# Designing a nanobody against ribosomal protein uL29

The target is the bacterial large ribosomal subunit protein uL29.

Target sequence: MELKELRNMNPGELTEREAFLKKELFDLRQQGRLGQVEKPSRFKAIKKEIAQILTIVNERKKDHGQKS

Starting nanobody, numbered sequentially along the chain: QVQLVESGGGLVQAEGSLRLSCLVSGDSYDLEMLGWYRQAPGKQREFVARIGGNGGTSYADSVRGRFTISKDNSKKTLYLQMGSLQPEDTAVYYCRLPYFTDYWGQGTQVTVSS

A model of the two together, with the target as the first chain:
């Protein structure tokens, strides 16, 4: 999901998206341990999106969240 | 692997109603963060509505109060109930599933005449 779209999500949507992405990451790690067949670009993409969500959440809490 | 098929579009007069459907087929998916988007002639594609796995909804300001998004997980179907339609709602409507990659349907045309 693109960064500009994440920035348009409300806090509840961001929380749900983060939880979904963490579940996906966990599932991919379990599959990799069983078969050693992973898509490193997918792992990286999921981790990047989670980090973007956390950054947005922190920004809104500190300085600009009251207007988002 | 995943296919999204929209249906229910058509021609309707202003103040009319339509219900769009989006069937998600292929590999098993939870219907997480499904959304409707639209693209009017000469405009960029824009967000219309989104529904999460917990049933939480979000709407663009231009459709809030007139459109209702819903889903049926057992049928793997996303819905958009559109009421109080106006000519500015004329667009191709797409459903989207943002899983590994963005999955988009081919779109369904909604035309609202004045």
């Amino acid at each position: 999901m693109e960064l500009k779209e994440l920035r348009n999500m409300n806090p509840g949507e961001l929380t749900e998206r983060e939880a979904f992405l963490k579940k996906e990451l966990f599932d991919l790690r379990q599959q990799g341990r069983l078969g050693q067949v992973e898509k490193p670009s997918r792992f990286k993409a999921i981790k990047k999106e989670i980090a973007q969500i956390l950054t947005i959440v922190n920004e809104r809490k500190k300085d600009h969240g009251q207007k988002s | 692997q995943v296919q999204l098929v929209e249906s229910g579009g058509g021609l309707v007069q202003a103040e009319g109603s339509l219900r769009l459907s989006c069937l998600v087929s292929g590999d098993s998916y939870d219907l997480e963060m499904l959304g409707w988007y639209r693209q009017a002639p000469g405009k960029q594609r824009e967000f219309v509505a989104r529904i999460g796995g917990n049933g939480g909804t979000s709407y663009a300001d231009s459709v809030r109060g007139r459109f209702t998004i819903s889903k049926d997980n057992s049928k793997k179907t996303l819905y958009l109930q559109m009421g109080s339609l106006q000519p500015e709602d004329t667009a191709v409507y797409y459903c989207r599933l943002p899983y590994f990659t963005d999955y988009w349907g081919q779109g369904t045309q909604v035309t609202v005449s004045s």

All structures and outcomes here are computed predictions, and none has been tested experimentally.

## The three CDR loops

Problem: With the starting nanobody as the reference, what does Glu32Arg + Tyr99Phe do in CDR1 and CDR3?

Solution: It is predicted to be neutral. One mutation reverses a charge and the other removes a hydroxyl, but neither mutant nor reference docks reliably enough to assign contacts.

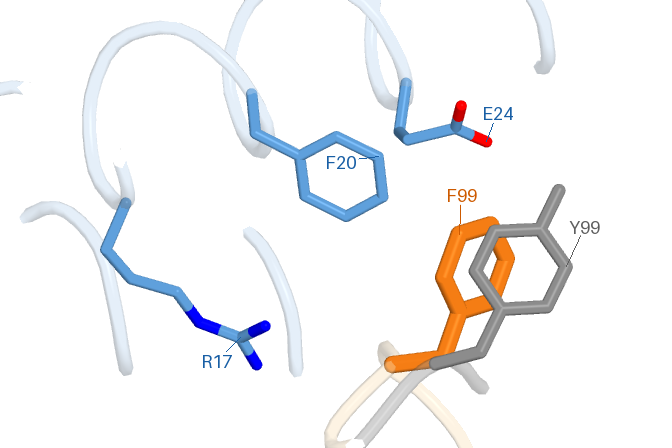
Tyr99Phe with target Arg17, Phe20 and Glu24, showing the old side chain in gray, the new in orange and target residues in blue. In every panel, a dashed line is a polar contact in that particular model; the text goes by what most predictions agree on, which may be fewer bonds.

Problem: How does Gly53Ser + Arg96Ile, in CDR2 and CDR3, compare?

Solution: It scores below the reference. The mutant gains a small polar group and loses a positive charge, but without a dependable pose the cause is unclear.

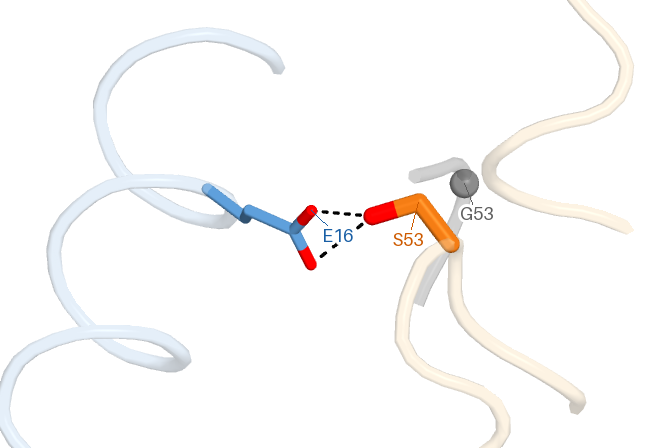
Gly53Ser with target Glu16.

Problem: What follows from Pro98Glu + Tyr99Gly + Phe100Ile in CDR3?

Solution: The mutant scores about level and is not kept, although a credible pose appears. Its Glu98 rests against target Met1, and the backbones of Glu98 and Gly99 hydrogen-bond to target Arg17. Its Ile100 nestles against target Phe20, Glu24 and Ile46.

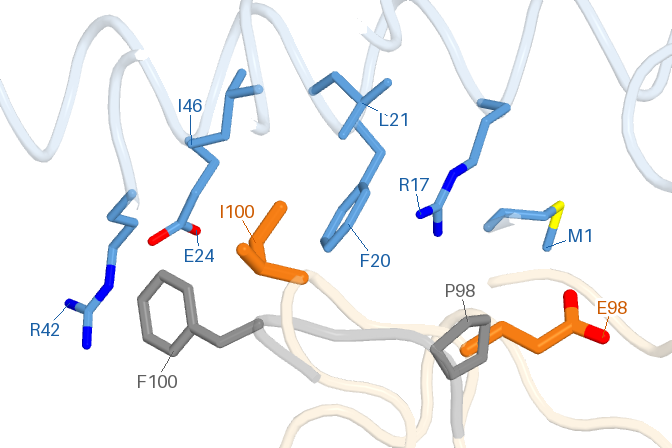
Phe100Ile and Pro98Glu with target Met1, Arg17, Phe20, Glu24 and Ile46.

Problem: What about Asp30Met + Gly52Asp + Phe100Gly, one mutation in each loop?

Solution: The combination is predicted to be deleterious. It moves a negative charge from CDR1 to CDR2 and strips a ring from CDR3, with no settled pose to show which matters.

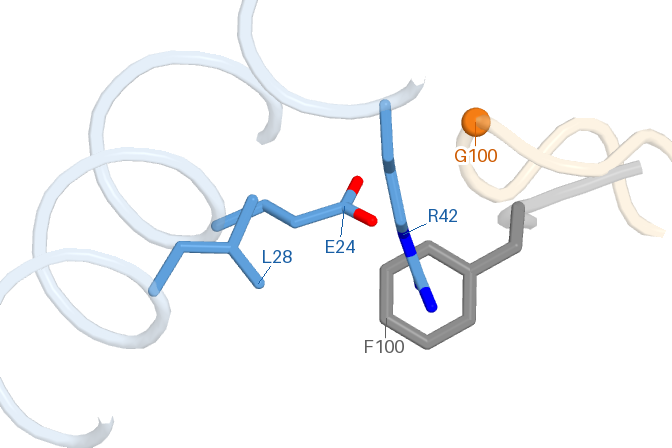
Phe100Gly with target Glu24, Leu28 and Arg42.

Problem: How do the tyrosines of Met33Tyr + Phe100Tyr fare in CDR1 and CDR3?

Solution: They are predicted to destabilize the complex. Placement remains uncertain, so no contact explains the decline.

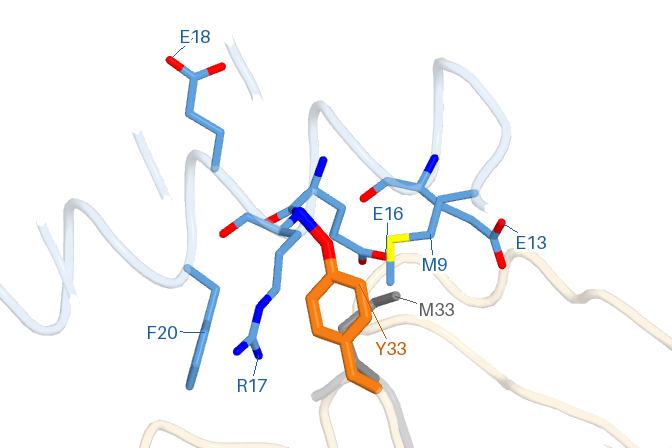
Met33Tyr with target Met9, Glu13, Glu16 and Arg17.

Problem: What does Arg50Gln + Gly52Tyr do in CDR2?

Solution: It scores below the reference. Lost charge or added bulk could be responsible, but the docking is too doubtful to say.

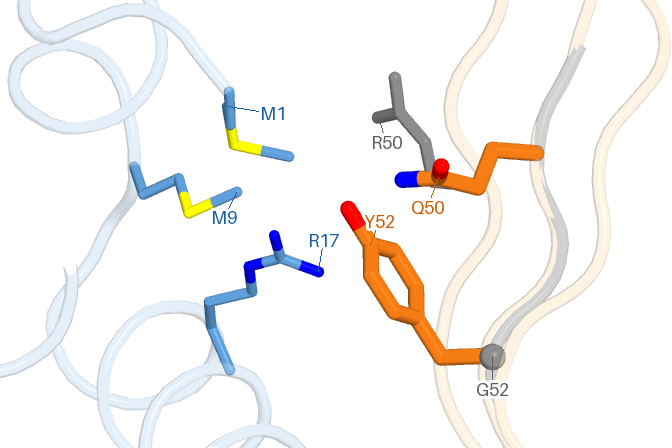
Arg50Gln and Gly52Tyr with target Met1, Met9 and Arg17, the old binder overlaid on the new pose.

Problem: What is the effect of Asp30Tyr alone in CDR1?

Solution: It is predicted to be neutral. Trading this acid for a ring leaves the pose unresolved, and the starting nanobody remains the reference.

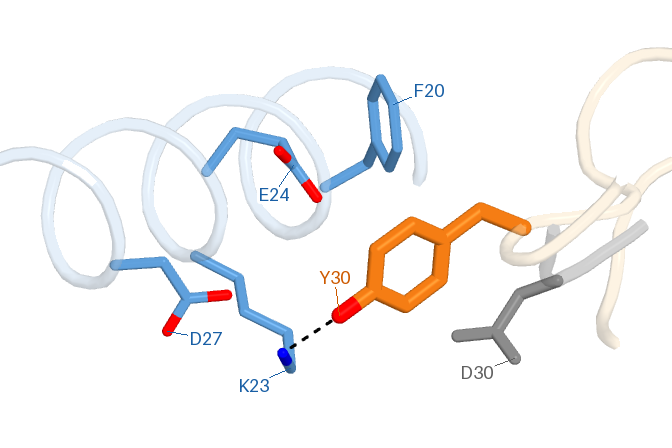
Asp30Tyr with target Phe20, Lys23, Glu24 and Asp27.

Problem: How does Gly56Ile + Thr57Ile + Tyr99Gly + Phe100Leu fare across CDR2 and CDR3?

Solution: It is predicted to stabilize the complex and becomes the reference. The nanobody now docks with Ile56 against target Gly12, whose lack of a side chain leaves room, and Ile57 grazing target Asn10. Its Gly99 backbone hydrogen-bonds to target Arg17, while Leu100 meets target Glu24 and Ile46. Both mutants docked so far pair Gly99 with an aliphatic residue at 100, suggesting that this helps seat CDR3, though no mutation is isolated.

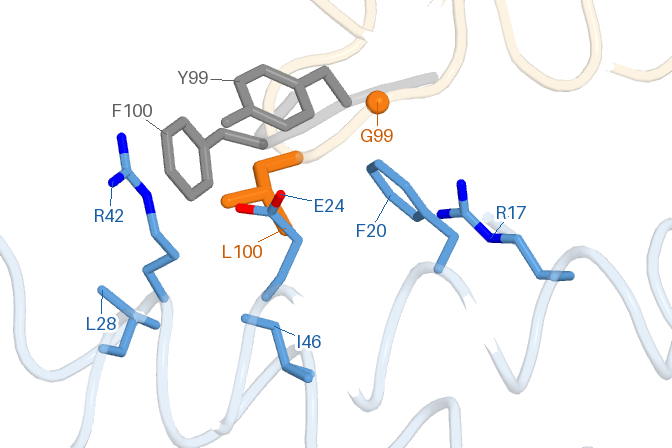
Phe100Leu and Tyr99Gly with target Arg17, Phe20, Glu24 and Ile46.

## The target surface around Glu13, Glu16 and Arg17

Problem: What happens when Glu32Gln removes a charge from CDR1?

Solution: The mutant scores above the reference and replaces it. Nanobody Glu32 had a salt bridge and a backbone hydrogen bond with target Arg17 and lay against target Phe20, but it also pressed on the like-charged target Glu16. Gln32 only brushes Glu16. Relief of that repulsion probably outweighs the lost contacts.

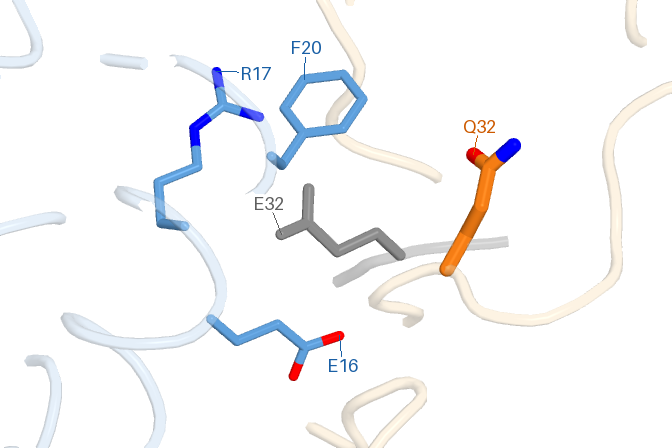
Glu32Gln with target Glu16, Arg17 and Phe20.

Problem: How does CDR2 respond to Asn54His + Ile57Pro?

Solution: The pair is predicted to be deleterious. Nanobody Asn54 sat against target Glu16, which His54 scarcely reaches, and Pro57 loses the faint contact with target Asn10. The nanobody's Met33, Arg50 and Ile56 also let go of target Glu16, Glu5 and Gly12, respectively, suggesting a wider shift.

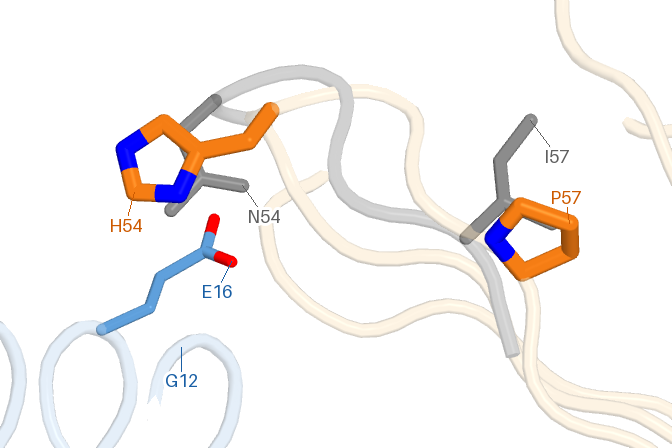
Asn54His and Ile57Pro with target Gly12 and Glu16.

Problem: What comes of Met33Leu in CDR1 together with Arg96Ala + Gly99Ala in CDR3?

Solution: The mutant scores far below the reference and no longer docks reliably. Nanobody Met33 had covered target Met9, Glu13 and Glu16, Arg96 had a salt bridge to target Glu5, and Gly99 had its backbone bond to target Arg17. Alanine cannot make that salt bridge, though the other mutations may contribute too.

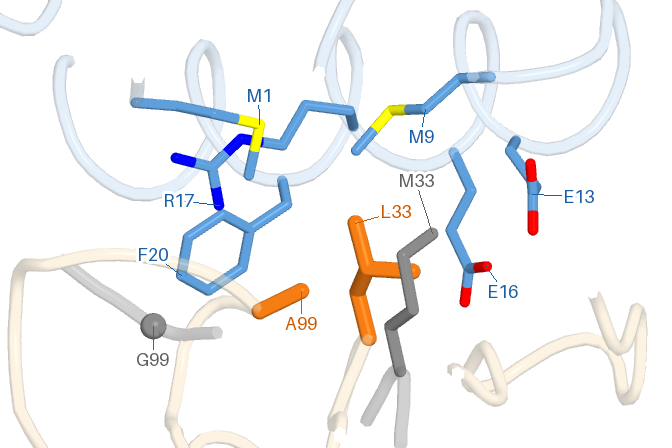
Met33Leu and Gly99Ala with target Met9, Glu13, Glu16 and Arg17.

Problem: What does Leu31Met + Ser58Tyr + Leu100Phe do across the three loops?

Solution: It is predicted to destabilize the complex greatly, and the pose becomes uncertain. Nanobody Leu31 only skimmed target Glu16, but Ser58 hydrogen-bonded to target Glu13 and Leu100 fitted against target Phe20, Glu24 and Ile46. Rings may be too bulky at either site.

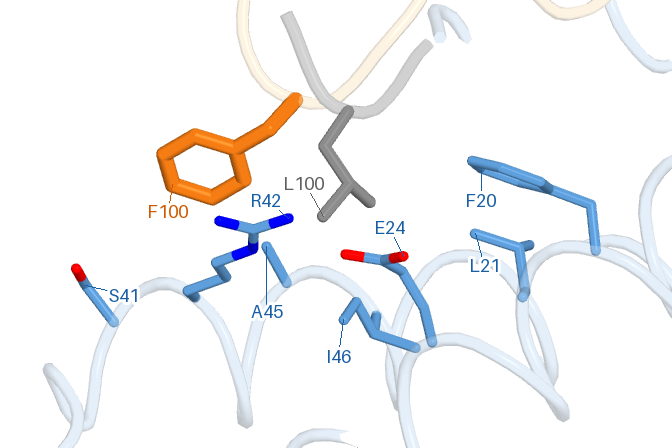
Leu100Phe with target Phe20, Glu24, Arg42 and Ile46.

Problem: How does Arg50Glu + Ile56Leu in CDR2 compare?

Solution: It falls far below the reference, with no trustworthy pose. Nanobody Arg50 had formed salt bridges with target Glu5 and Glu13 while lying on Met9. A glutamate would repel both acids, a likelier cause than reshaping the side chain against target Gly12.

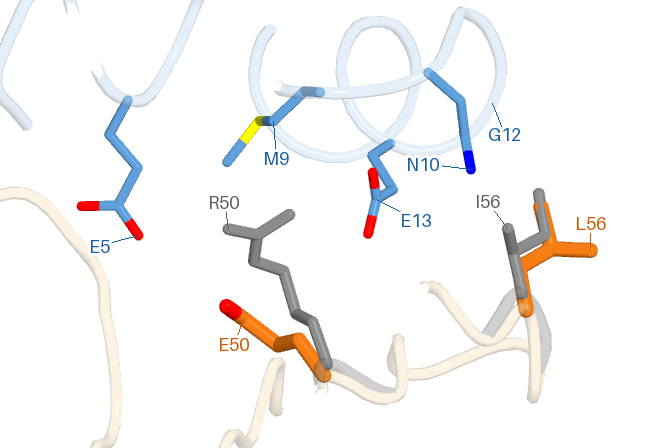
Arg50Glu and Ile56Leu with target Glu5, Met9, Gly12 and Glu13, the mutant overlaid on the earlier pose.

Problem: What about Gly53Ser + Ser58Asp + Gly99Asp in CDR2 and CDR3?

Solution: These are predicted to be strongly deleterious, and reliable docking is lost. The original residues hydrogen-bonded to target Glu16, Glu13 and Arg17, respectively, both glycines through their backbones. Nanobody Asp58 would face an acid, and Asp99 may crowd the approach to target Arg17.

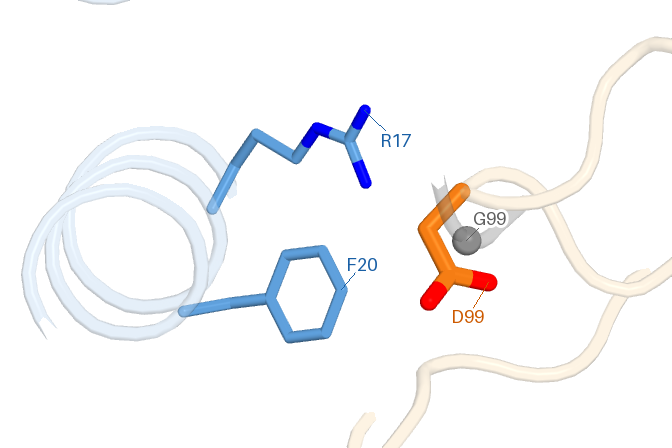
Gly99Asp with target Arg17 and Phe20, the mutant overlaid on the earlier pose.

Problem: How does Leu31Val + Arg50Met + Gly53Tyr + Leu100Tyr fare across all three loops?

Solution: It scores far below the reference and has no settled pose. Nanobody Met50 cannot keep the salt bridges to target Glu5 and Glu13, and Tyr100 may fit poorly against target Phe20 and Ile46. Positions 31 and 53 both bordered target Glu16, so the blame cannot be apportioned.

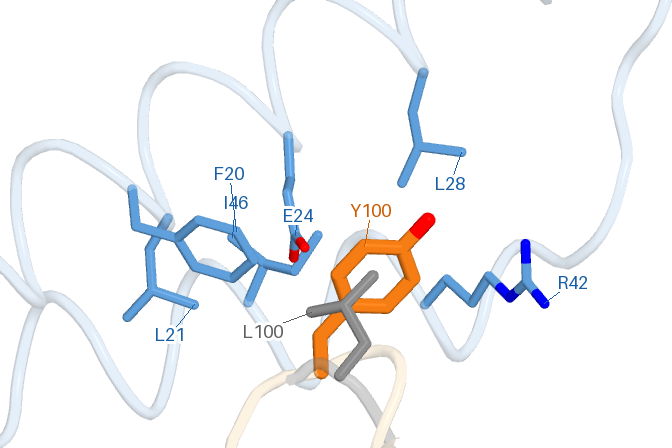
Leu100Tyr with target Phe20, Glu24, Arg42 and Ile46.

Problem: What does Gly52Thr + Thr101Glu do in CDR2 and CDR3?

Solution: It is predicted to be beneficial and becomes the reference. Nanobody Gly52 hardly reached target Glu16, whereas Thr52 hydrogen-bonds to it and packs against both it and Glu13, as suits a small hydroxyl-bearing residue. The nanobody's Asn54 gains a backbone bond to the same Glu16, while Met33 loses its packing on both acids. Position 101, previously without a steady contact, now grazes target Arg42.

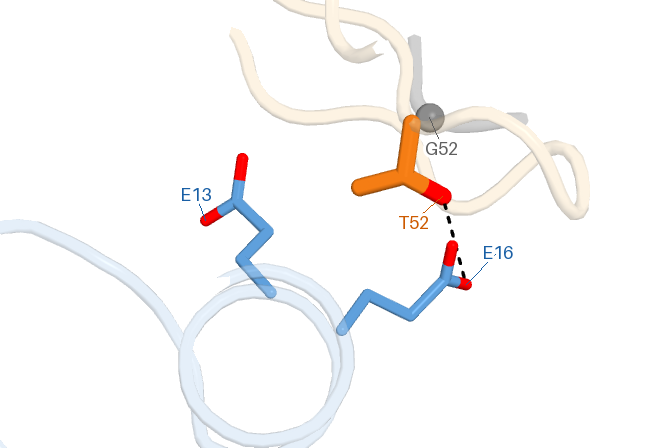
Gly52Thr with target Glu13 and Glu16.

## The region around target Phe20 and the nanobody's loop edges

Problem: What follows from Asp30Arg + Gly53Arg + Pro98Ile, one mutation per loop?

Solution: The trio is predicted to stabilize the complex and is carried forward. Nanobody Asp30 had no steady contact, but Arg30 lies along target Phe20 and forms salt bridges with Glu24 and Asp27, plausibly offsetting its closeness to target Lys23. Nanobody Arg53 keeps the backbone bond to target Glu16, and Ile98 stays on target Met1 but loses the backbone bond to Arg17. The nanobody's Gln32 now hydrogen-bonds to target Arg17 and packs against it and Phe20, while framework Tyr37 loses its packing on target Glu5.

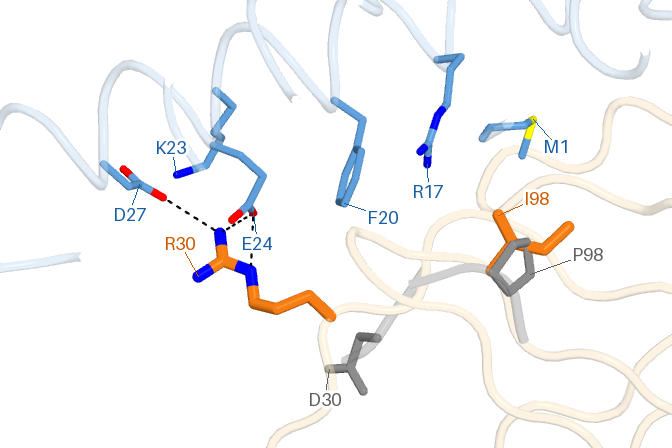
Asp30Arg and Pro98Ile with target Met1, Phe20, Lys23, Glu24 and Asp27, the old binder overlaid on the new pose.

Problem: How does Gln32Asn + Ile56Arg + Ser58Gly + Leu100Ile compare across the three loops?

Solution: It is predicted to be neutral and is not kept. Nanobody Asn32 preserves the contacts with target Arg17 and Phe20, and Arg56 still covers target Gly12. Its Gly58 loses the hydrogen bond to target Glu13, Ile100 trades target Ile46 for Arg42, and Arg30 adds packing on target Asp27. Small gains and losses may cancel.

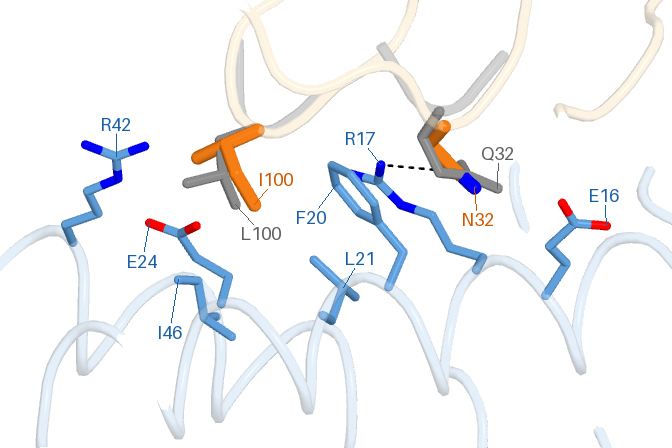
Leu100Ile and Gln32Asn with target Arg17, Phe20, Glu24, Arg42 and Ile46.

Problem: What does Leu34Ala do in CDR1?

Solution: It scores about the same, so the reference stands. Neither side chain makes steady contact with the target, which probably explains the indifference.

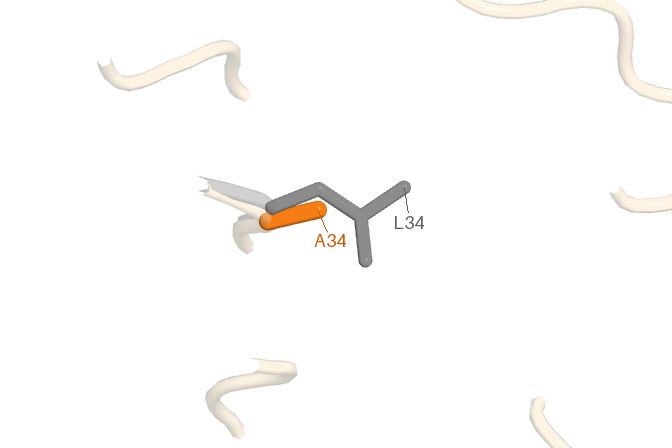
Leu34Ala, with no target residue close enough to draw.

## The whole interface

The best design carries Asp30Arg + Glu32Gln + Gly52Thr + Gly53Arg + Gly56Ile + Thr57Ile + Pro98Ile + Tyr99Gly + Phe100Leu + Thr101Glu. It scores far above the start, though confidence in its predicted interface is only moderate.

Final sequence: QVQLVESGGGLVQAEGSLRLSCLVSGDSYRLQMLGWYRQAPGKQREFVARITRNGIISYADSVRGRFTISKDNSKKTLYLQMGSLQPEDTAVYYCRLIGLEDYWGQGTQVTVSS

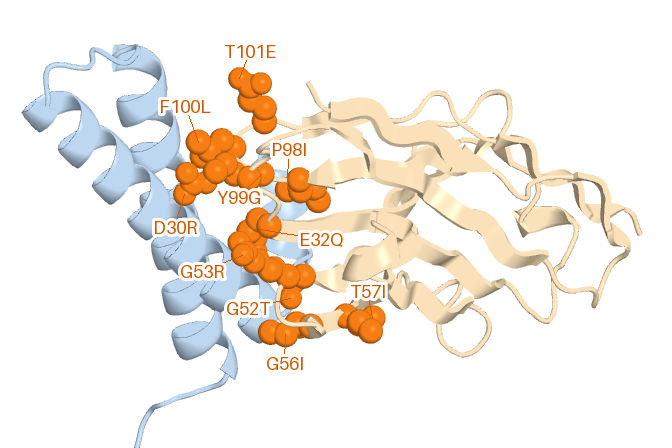
The final complex, with the target pale blue, the nanobody pale orange and side chains that differ from the start as orange spheres.

The predictions favor charges that complement the target's helices. Nanobody Arg30 pairs with target Glu24 and Asp27, Arg50 with Glu13, and Arg96 with Glu5, which also hydrogen-bonds to framework Tyr37. Nanobody Glu101 ends in a salt bridge with target Arg42.

Around target Glu13, Glu16 and Arg17, they favor uncharged hydrogen-bonding side chains: the nanobody's Thr52, Asn54, Ser58 and an amide at 32, supported by backbone bonds from positions 53 and 99. Nonpolar packing completes the fit, with nanobody Met33 on target Met9, Ile56 on Gly12, Ile98 on Met1, and leucine or isoleucine at 100 on Phe20.

The predictions disfavor an acid at nanobody position 32, beside target Glu16. Less certainly, since these mutations come in groups, they argue against acids at 50 or 58, losing Arg50 or Arg96, enlarging Gly99, and placing an aromatic ring at 100.